Our target is a PadR family transcriptional regulator from Alphaproteobacteria: MLTTNEQMVMLAISRCGRQAYGLSIQDEMKAHGHAMTLGVLYTVLARLERRQLVHHRDGDATPERGDRAKRFYALTGAGARELRGVLRILDGLRSGPYAPQGA

Our starting nanobody, numbered sequentially along its chain, is: QVQLQESGGGSVQPGGSLTLSCAASGYSDSIVGMGWFRQAPGKENEGVAAINLILSRTTYADSVKGRFTISRDNAKDTVYLRMNSLKPEDTAIYYCASRAGDYSFGYSYDYWGQGTQVTVSS

Modelled complex:
């Protein structure tokens, strides 16, 4: 079962595409009204990785980051399956004659 | 493991319409994107349209924008390509392809269908 924070982080990863790293994931969530600290974010990412729902790759260091490599995240196949399963349920519950118009 | 089956191809006159379908099966709930590609005789394979299955975002080749629409069935792993205002230049074999949740961090398409022929001729 994915928690709300896990769902939000996984969606933010998907929105960042190939550029999903700590700060970009955080910025994506903030842009949509969810202020998650980097500490909480890295805790959620570690849990998702232990569950094999995401994995990471370290990129090359850049001068902008003081030569520290960025850690890029992506959904695994299992992560995609879990997230799509939840989204299908949520989409079903939001639709039909009793759902609010306009999400 | 993911299996893709295209359908809906055929022959039409210029200005006509066709809708292609692609049904995914096997570990298909793990895919994150699906797309349509085409290959005309003597030409290279070209991307036509794609949809992100997590975000529901779509993209199109410039040559088909405004004429083609990719969509999906939310209840099934099926995507559609509605092709309007067809031109002889659209004649090709159309392939469905899927992209899995990504062990490679790439945009490569891992699984391909067999293709369906679309012929636009007067």
């Amino acid at each position: 079962m994915l928690t709300t924070n896990e769902q939000m982080v996984m969606l933010a990863i998907s929105r960042c595409g190939r550029q999903a790293y700590g700060l970009s994931i955080q910025d994506e969530m903030k842009a949509h009204g969810h202020a998650m600290t980097l500490g909480v974010l890295y805790t959620v990412l570690a849990r998702l990785e232990r569950r094999q729902l995401v994995h990471h790759r370290d990129g090359d260091a850049t001068p902008e980051r003081g030569d520290r490599a960025k850690r890029f995240y992506a959904l695994t196949g299992a992560g995609a399956r879990e997230l799509r399963g939840v989204l299908r349920i949520l989409d079903g519950l939001r639709s039909g004659p009793y759902a609010p118009q306009g999400a | 493991q993911v299996q893709l089956q295209e359908s809906g191809g055929g022959s039409v006159q210029p200005g006509g319409s066709l809708t292609l379908s692609c049904a995914a099966s096997g570990y298909s709930d793990s895919i994150v994107g699906m797309g349509w590609f085409r290959q005309a005789p003597g030409k290279e394979n070209e991307g036509v349209a794609a949809i992100n299955l997590i975000l529901s975002r779509t993209t199109y080749a410039d040559s088909v924008k405004g004429r083609f629409t990719i969509s999906r069935d939310n209840a099934k792993d099926t995507v559609y390509l509605r092709m309007n205002s067809l031109k002889p230049e659209d004649t090709a074999i159309y392939y469905c392809a899927s992209r899995a949740g990504d062990y490679s961090f790439g945009y490569s398409y891992d699984y391909w269908g067999q293709g369906t022929q679309v012929t636009v001729s007067s």

Every structure and every effect on binding here is a computed prediction, and none is measured.

Now, when it comes to our first mutant, Ser30→Glu in CDR1, predicted binding gets better. The serine rests against the target's Gly77. Glutamate keeps that contact and adds a salt bridge to Arg81 on the same helix. That charge pairing probably explains the gain, which comes despite a lost backbone hydrogen bond between the binder's Asp102 and the target's Leu75. This mutant becomes the parent, the best design so far, on which we build.

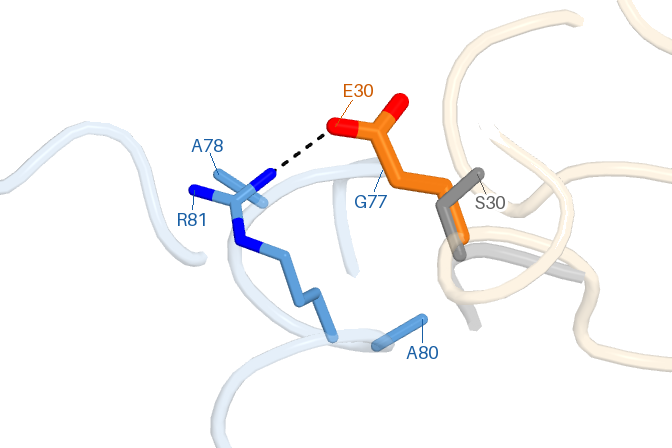
Ser30→Glu is shown near the target's Gly77 and Arg81, with the old side chain gray, the new one orange and target residues blue. These views use one predicted model apiece and draw its polar contacts as dashes; a bond that most other predictions lack is treated as absent in the text.

If Ser56→Gly is engineered into CDR2, the target is predicted to find the binder an essentially unchanged partner. Neither residue makes a lasting contact with the target, so the serine seems to contribute little. We keep the parent.

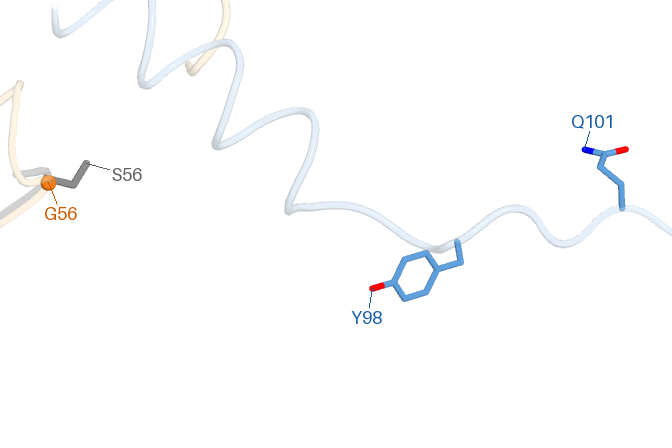
Ser56→Gly is shown with the target's Tyr98 and Gln101.

It is Glu30→Tyr/Phe105→Val that we evaluate next, and the result is a looser predicted binder than the parent. Tyr30 lies against the target's Gly77 and Arg81 but cannot form the salt bridge. In CDR3, Phe105 covers a patch of target strands made of His55, His56, Arg57, Phe72, Tyr73 and Ala74. The smaller valine gives up that patch and only grazes the target's Arg18. Either loss could be responsible, and we carry neither replacement forward.

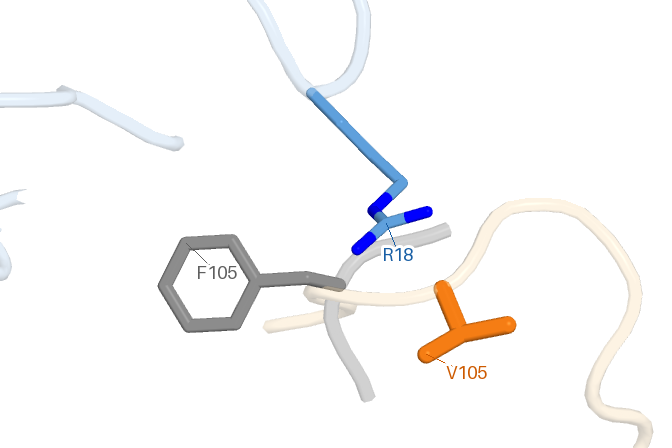
Phe105→Val is shown with the target's Arg18, with the old binder laid onto the new pose.

Against the parent, the Gly101→Phe mutant loses heavily on predicted affinity. This CDR3 glycine just brushes the target's His55 and the stretch from Ala74 to Gly77. With phenylalanine, no reliable bound arrangement emerges, so we have no new contacts to read. There may be no room for a ring, or the loop may need glycine's backbone freedom.

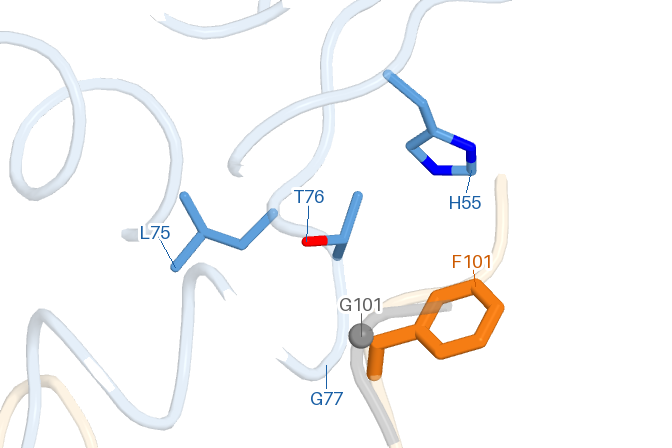
Gly101→Phe is shown with the target's His55, Leu75, Thr76 and Gly77.

Predicted binding after Leu55→Arg is much weaker. The leucine, in CDR2, sits against Ser14 and Arg15 on a target helix, and with arginine the binder's placement becomes uncertain. A long, charged side chain may be a poor substitute for leucine's compact, nonpolar shape.

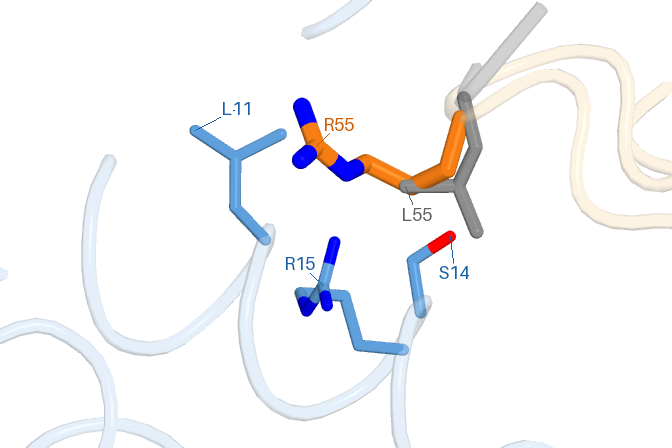
Leu55→Arg is shown with the target's Leu11, Ser14 and Arg15.

When it comes to Leu55→Gln, predicted binding gets far worse. Again we lose the leucine that meets the target's Ser14 and Arg15, and again the modelled complex is unreliable. Glutamine is neutral, so charge alone cannot account for this position. Leucine stays.

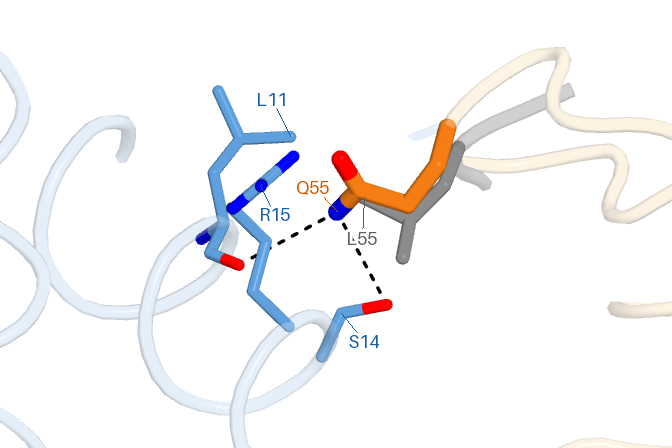
Leu55→Gln is shown with the target's Leu11, Ser14 and Arg15.

If we put Ser28→Ile into CDR1, the target is expected to find the binder a looser partner. Both residues hydrogen-bond to the target's Arg84 through their backbone, but the binder's Leu53 now loses its contact with that arginine. Perhaps the bulky, branched side chain shifts the surrounding loops. We keep the serine.

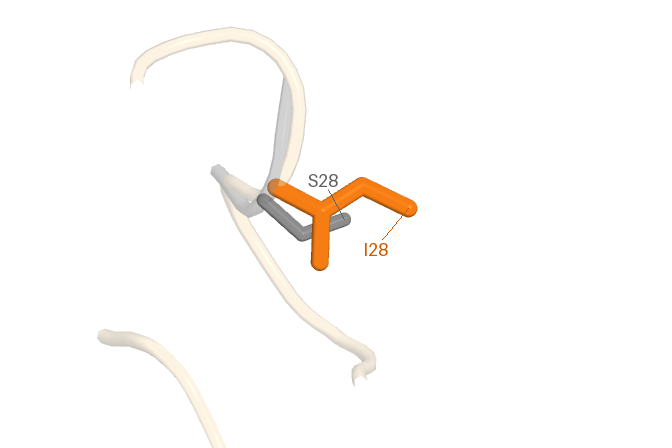
Ser28→Ile is shown, with no target residue near enough to be drawn.

Next it is Gly101→Met under evaluation, and this is predicted to be a far looser binder than the parent. Where glycine skims the target around Leu75, Thr76 and Gly77, methionine gives no dependable docking. A flexible side chain does no good where a rigid ring did none, which again suggests a need for glycine's size or backbone freedom.

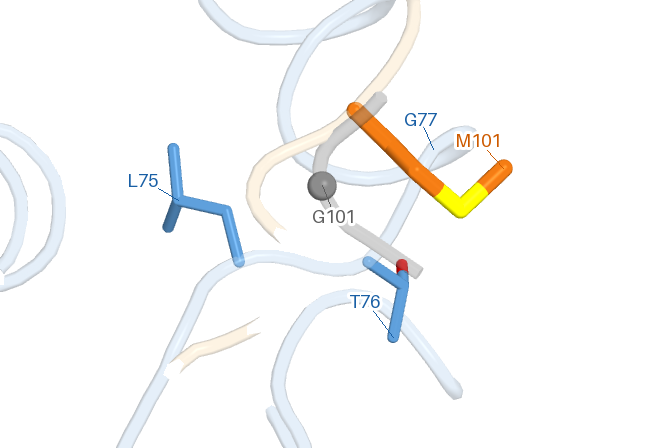
Gly101→Met is shown with the target's Leu75, Thr76 and Gly77.

Against the parent, Gly33→Val/Phe105→Trp wins on predicted affinity. Position 33, in CDR1, has no persistent target contact before or after. Trp105 lies on the same strand residues as the phenylalanine, and the backbone hydrogen bond from the binder's Asp102 to the target's Leu75 returns. The larger ring may cover the patch better, or valine may steady the binder from within, and we cannot separate the two. Both replacements go into the new parent.

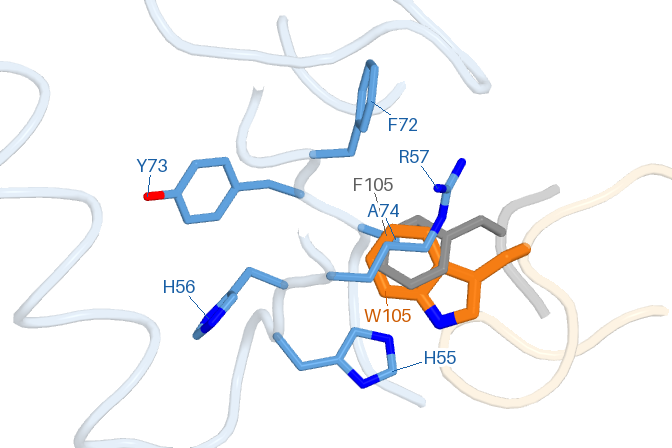
Phe105→Trp is shown with the target's His55, His56, Arg57, Phe72, Tyr73 and Ala74.

Binding after Leu55→Gln/Tyr107→Glu is predicted to be much weaker. This time Gln55 has a defined position, lying against the target's Ser14 and Arg15 and hydrogen-bonding to both and to the backbone of Leu11. In CDR3, Tyr107 leans on the target's Arg18, which glutamate hardly reaches despite its opposite charge. The binder's Arg57 also comes close to the like-charged Arg15 of the target. Gln55 was already costly alone, so we cannot judge Glu107 separately, and we drop both.

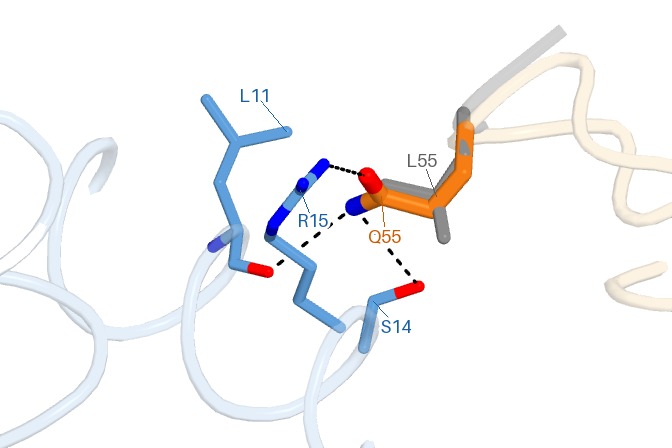
Leu55→Gln, from the double mutant, is shown with the target's Leu11, Ser14 and Arg15.

Now, with Glu30→Ser, a return to the original residue, predicted binding gets worse. The contact with the target's Gly77 survives, but the salt bridge to Arg81 goes. This mirrors our first mutant and suggests that the bridge still matters in the newer parent.

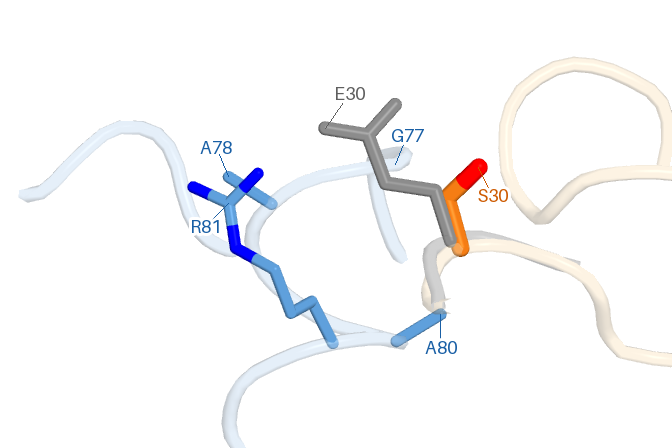
Glu30→Ser is shown with the target's Gly77, Ala78, Ala80 and Arg81.

If Glu30→Asn is built in, the target is predicted to find the binder a looser partner. Asparagine also touches the target's Gly77, but it is neutral and shorter than glutamate, and the bridge to Arg81 is lost. Polarity alone appears insufficient, so glutamate stays.

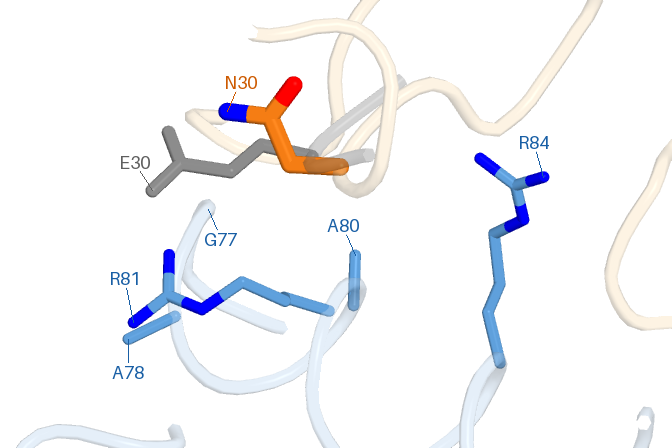
Glu30→Asn is shown with the target's Gly77, Arg81 and Arg84.

It is Leu55→Tyr that we consider now, and the modelled binder is far looser than the parent. Tyrosine keeps leucine's contacts with the target's Ser14 and Arg15 and adds a hydrogen bond to the Ser14 backbone. The binder's Tyr103 even gains contacts with the target's Thr76 and Gly77. These contacts do not explain the drop.

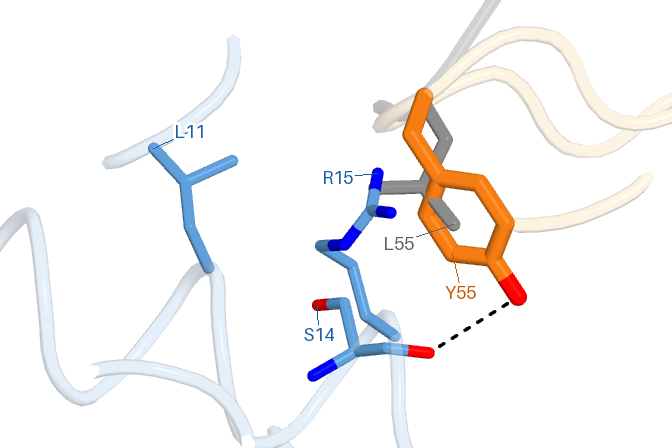
Leu55→Tyr is shown with the target's Leu11, Ser14 and Arg15.

Against the parent, Leu55→Phe loses badly on computed affinity. With a ring replacing the leucine beside the target's Ser14 and Arg15, we get no trustworthy complex. Phenylalanine is hydrophobic too, so the site seems to select for shape as well.

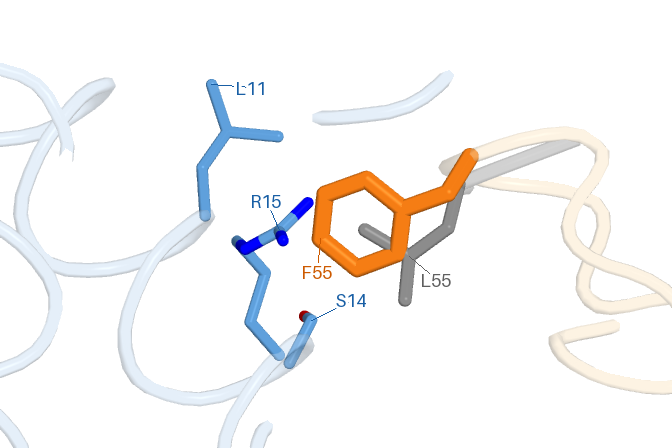
Leu55→Phe is shown with the target's Leu11, Ser14 and Arg15.

Modelled binding after Leu55→His is much weaker. Like tyrosine, histidine keeps the contacts with the target's Ser14 and Arg15 and hydrogen-bonds to the Ser14 backbone, while the binder's Arg57 again approaches the target's Arg15. Charged, polar and aromatic replacements have all fared poorly, so leucine's branched aliphatic shape is probably what fits. We keep it.

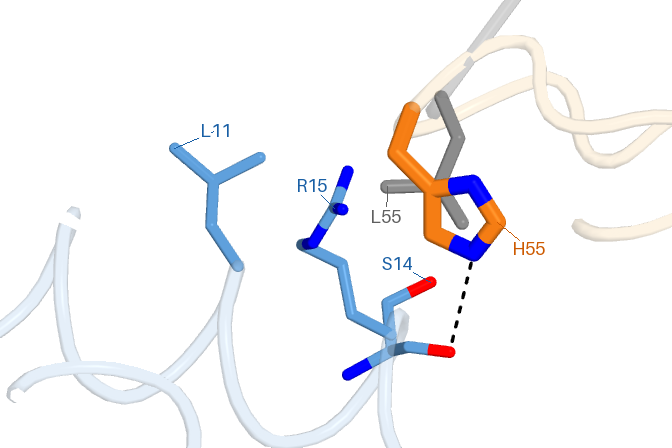
Leu55→His is shown with the target's Leu11, Ser14 and Arg15.

When it comes to Ser28→Ala, predicted binding gets better. The backbone hydrogen bond to the target's Arg84 is unchanged, and the new contacts appear over in CDR3. There, Asp102 settles against the target's Ala74, while Tyr103 meets the target's Thr76 and hydrogen-bonds to the Gly77 backbone. The link is indirect, but alongside isoleucine it suggests that position 28 prefers a small side chain and needs no hydroxyl. This mutant becomes the parent.

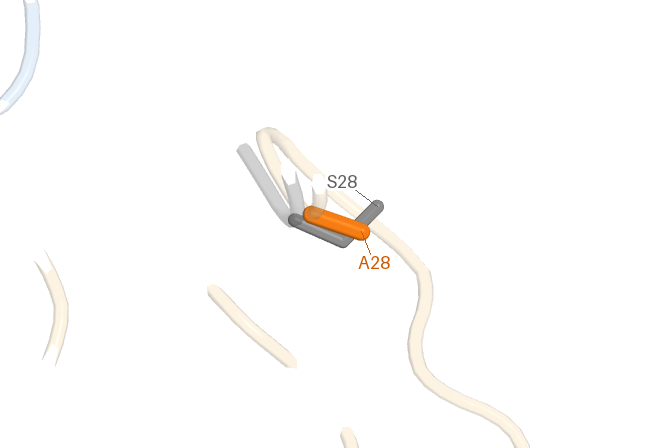
Ser28→Ala is shown, with no target residue near enough to be drawn.

If Gly101→Arg/Tyr107→Pro is engineered into CDR3, the target is expected to find the binder a far looser partner. Arg101 only skims the target's Gly77, and Pro107 gives up tyrosine's contact with the target's Arg18. The binder's Asp102 loses its hold on the target's His55 and Ala74, and Tyr103 leaves the target's Thr76. New contacts, from the binder's Ile54 to Ala80 and its Ser104 to Arg18, evidently do not compensate. Either replacement could distort the loop, and we keep neither.

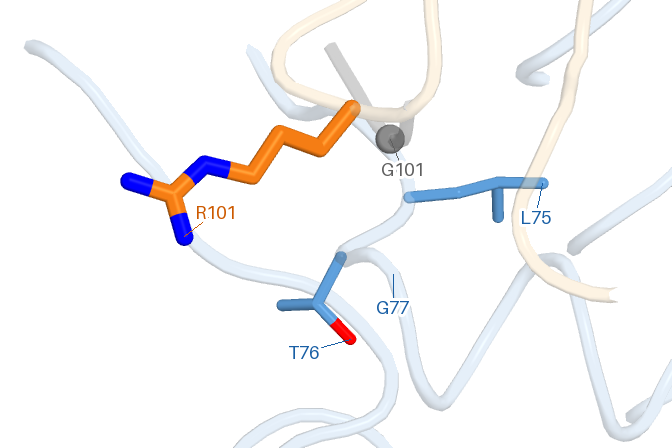
Gly101→Arg is shown with the target's Leu75, Thr76 and Gly77.

Our best design is therefore Ser28→Ala/Ser30→Glu/Gly33→Val/Phe105→Trp, with a confidently modelled interface and far better predicted binding than the start: QVQLQESGGGSVQPGGSLTLSCAASGYADEIVVMGWFRQAPGKENEGVAAINLILSRTTYADSVKGRFTISRDNAKDTVYLRMNSLKPEDTAIYYCASRAGDYSWGYSYDYWGQGTQVTVSS

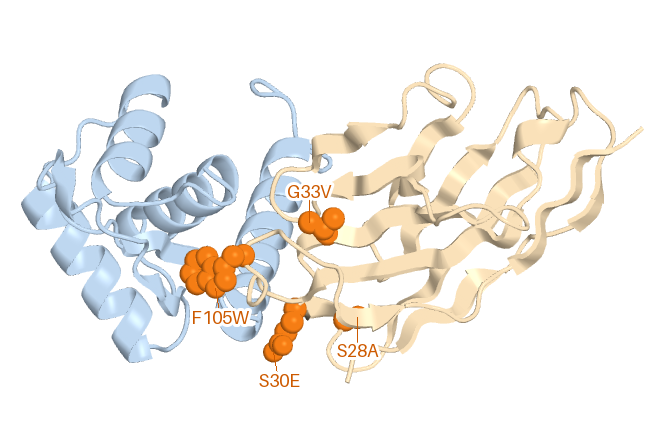
The final complex is shown with the target pale blue, the binder pale orange and the side chains that differ from the start as orange spheres.

So what does this target want? Along its arginine-bearing helix, the predictions favor a binder glutamate at position 30 to pair with Arg81, and a small residue at 28. The target's Arg84 is a hub, held by the binder's backbone at 28, 29 and 31, by nonpolar Leu53 and Ile54, and by a salt bridge from framework Asp77. Against the target's Ser14 and Arg15, the predictions favor leucine at 55 over every alternative tried.

On the target's strands, they favor a large aromatic at binder position 105, best seen as tryptophan together with Val33. Nearby, the binder's Asp102 and Tyr103 hold the target's His55 and Ala74 through Gly77, and Tyr107 rests on the target's Arg18, though none of these three was tested alone. The predictions argue against bulk at 28, large residues in place of Gly101, losing the charge at 30, and trading Leu55 for a ring or a polar side chain, even one that adds hydrogen bonds.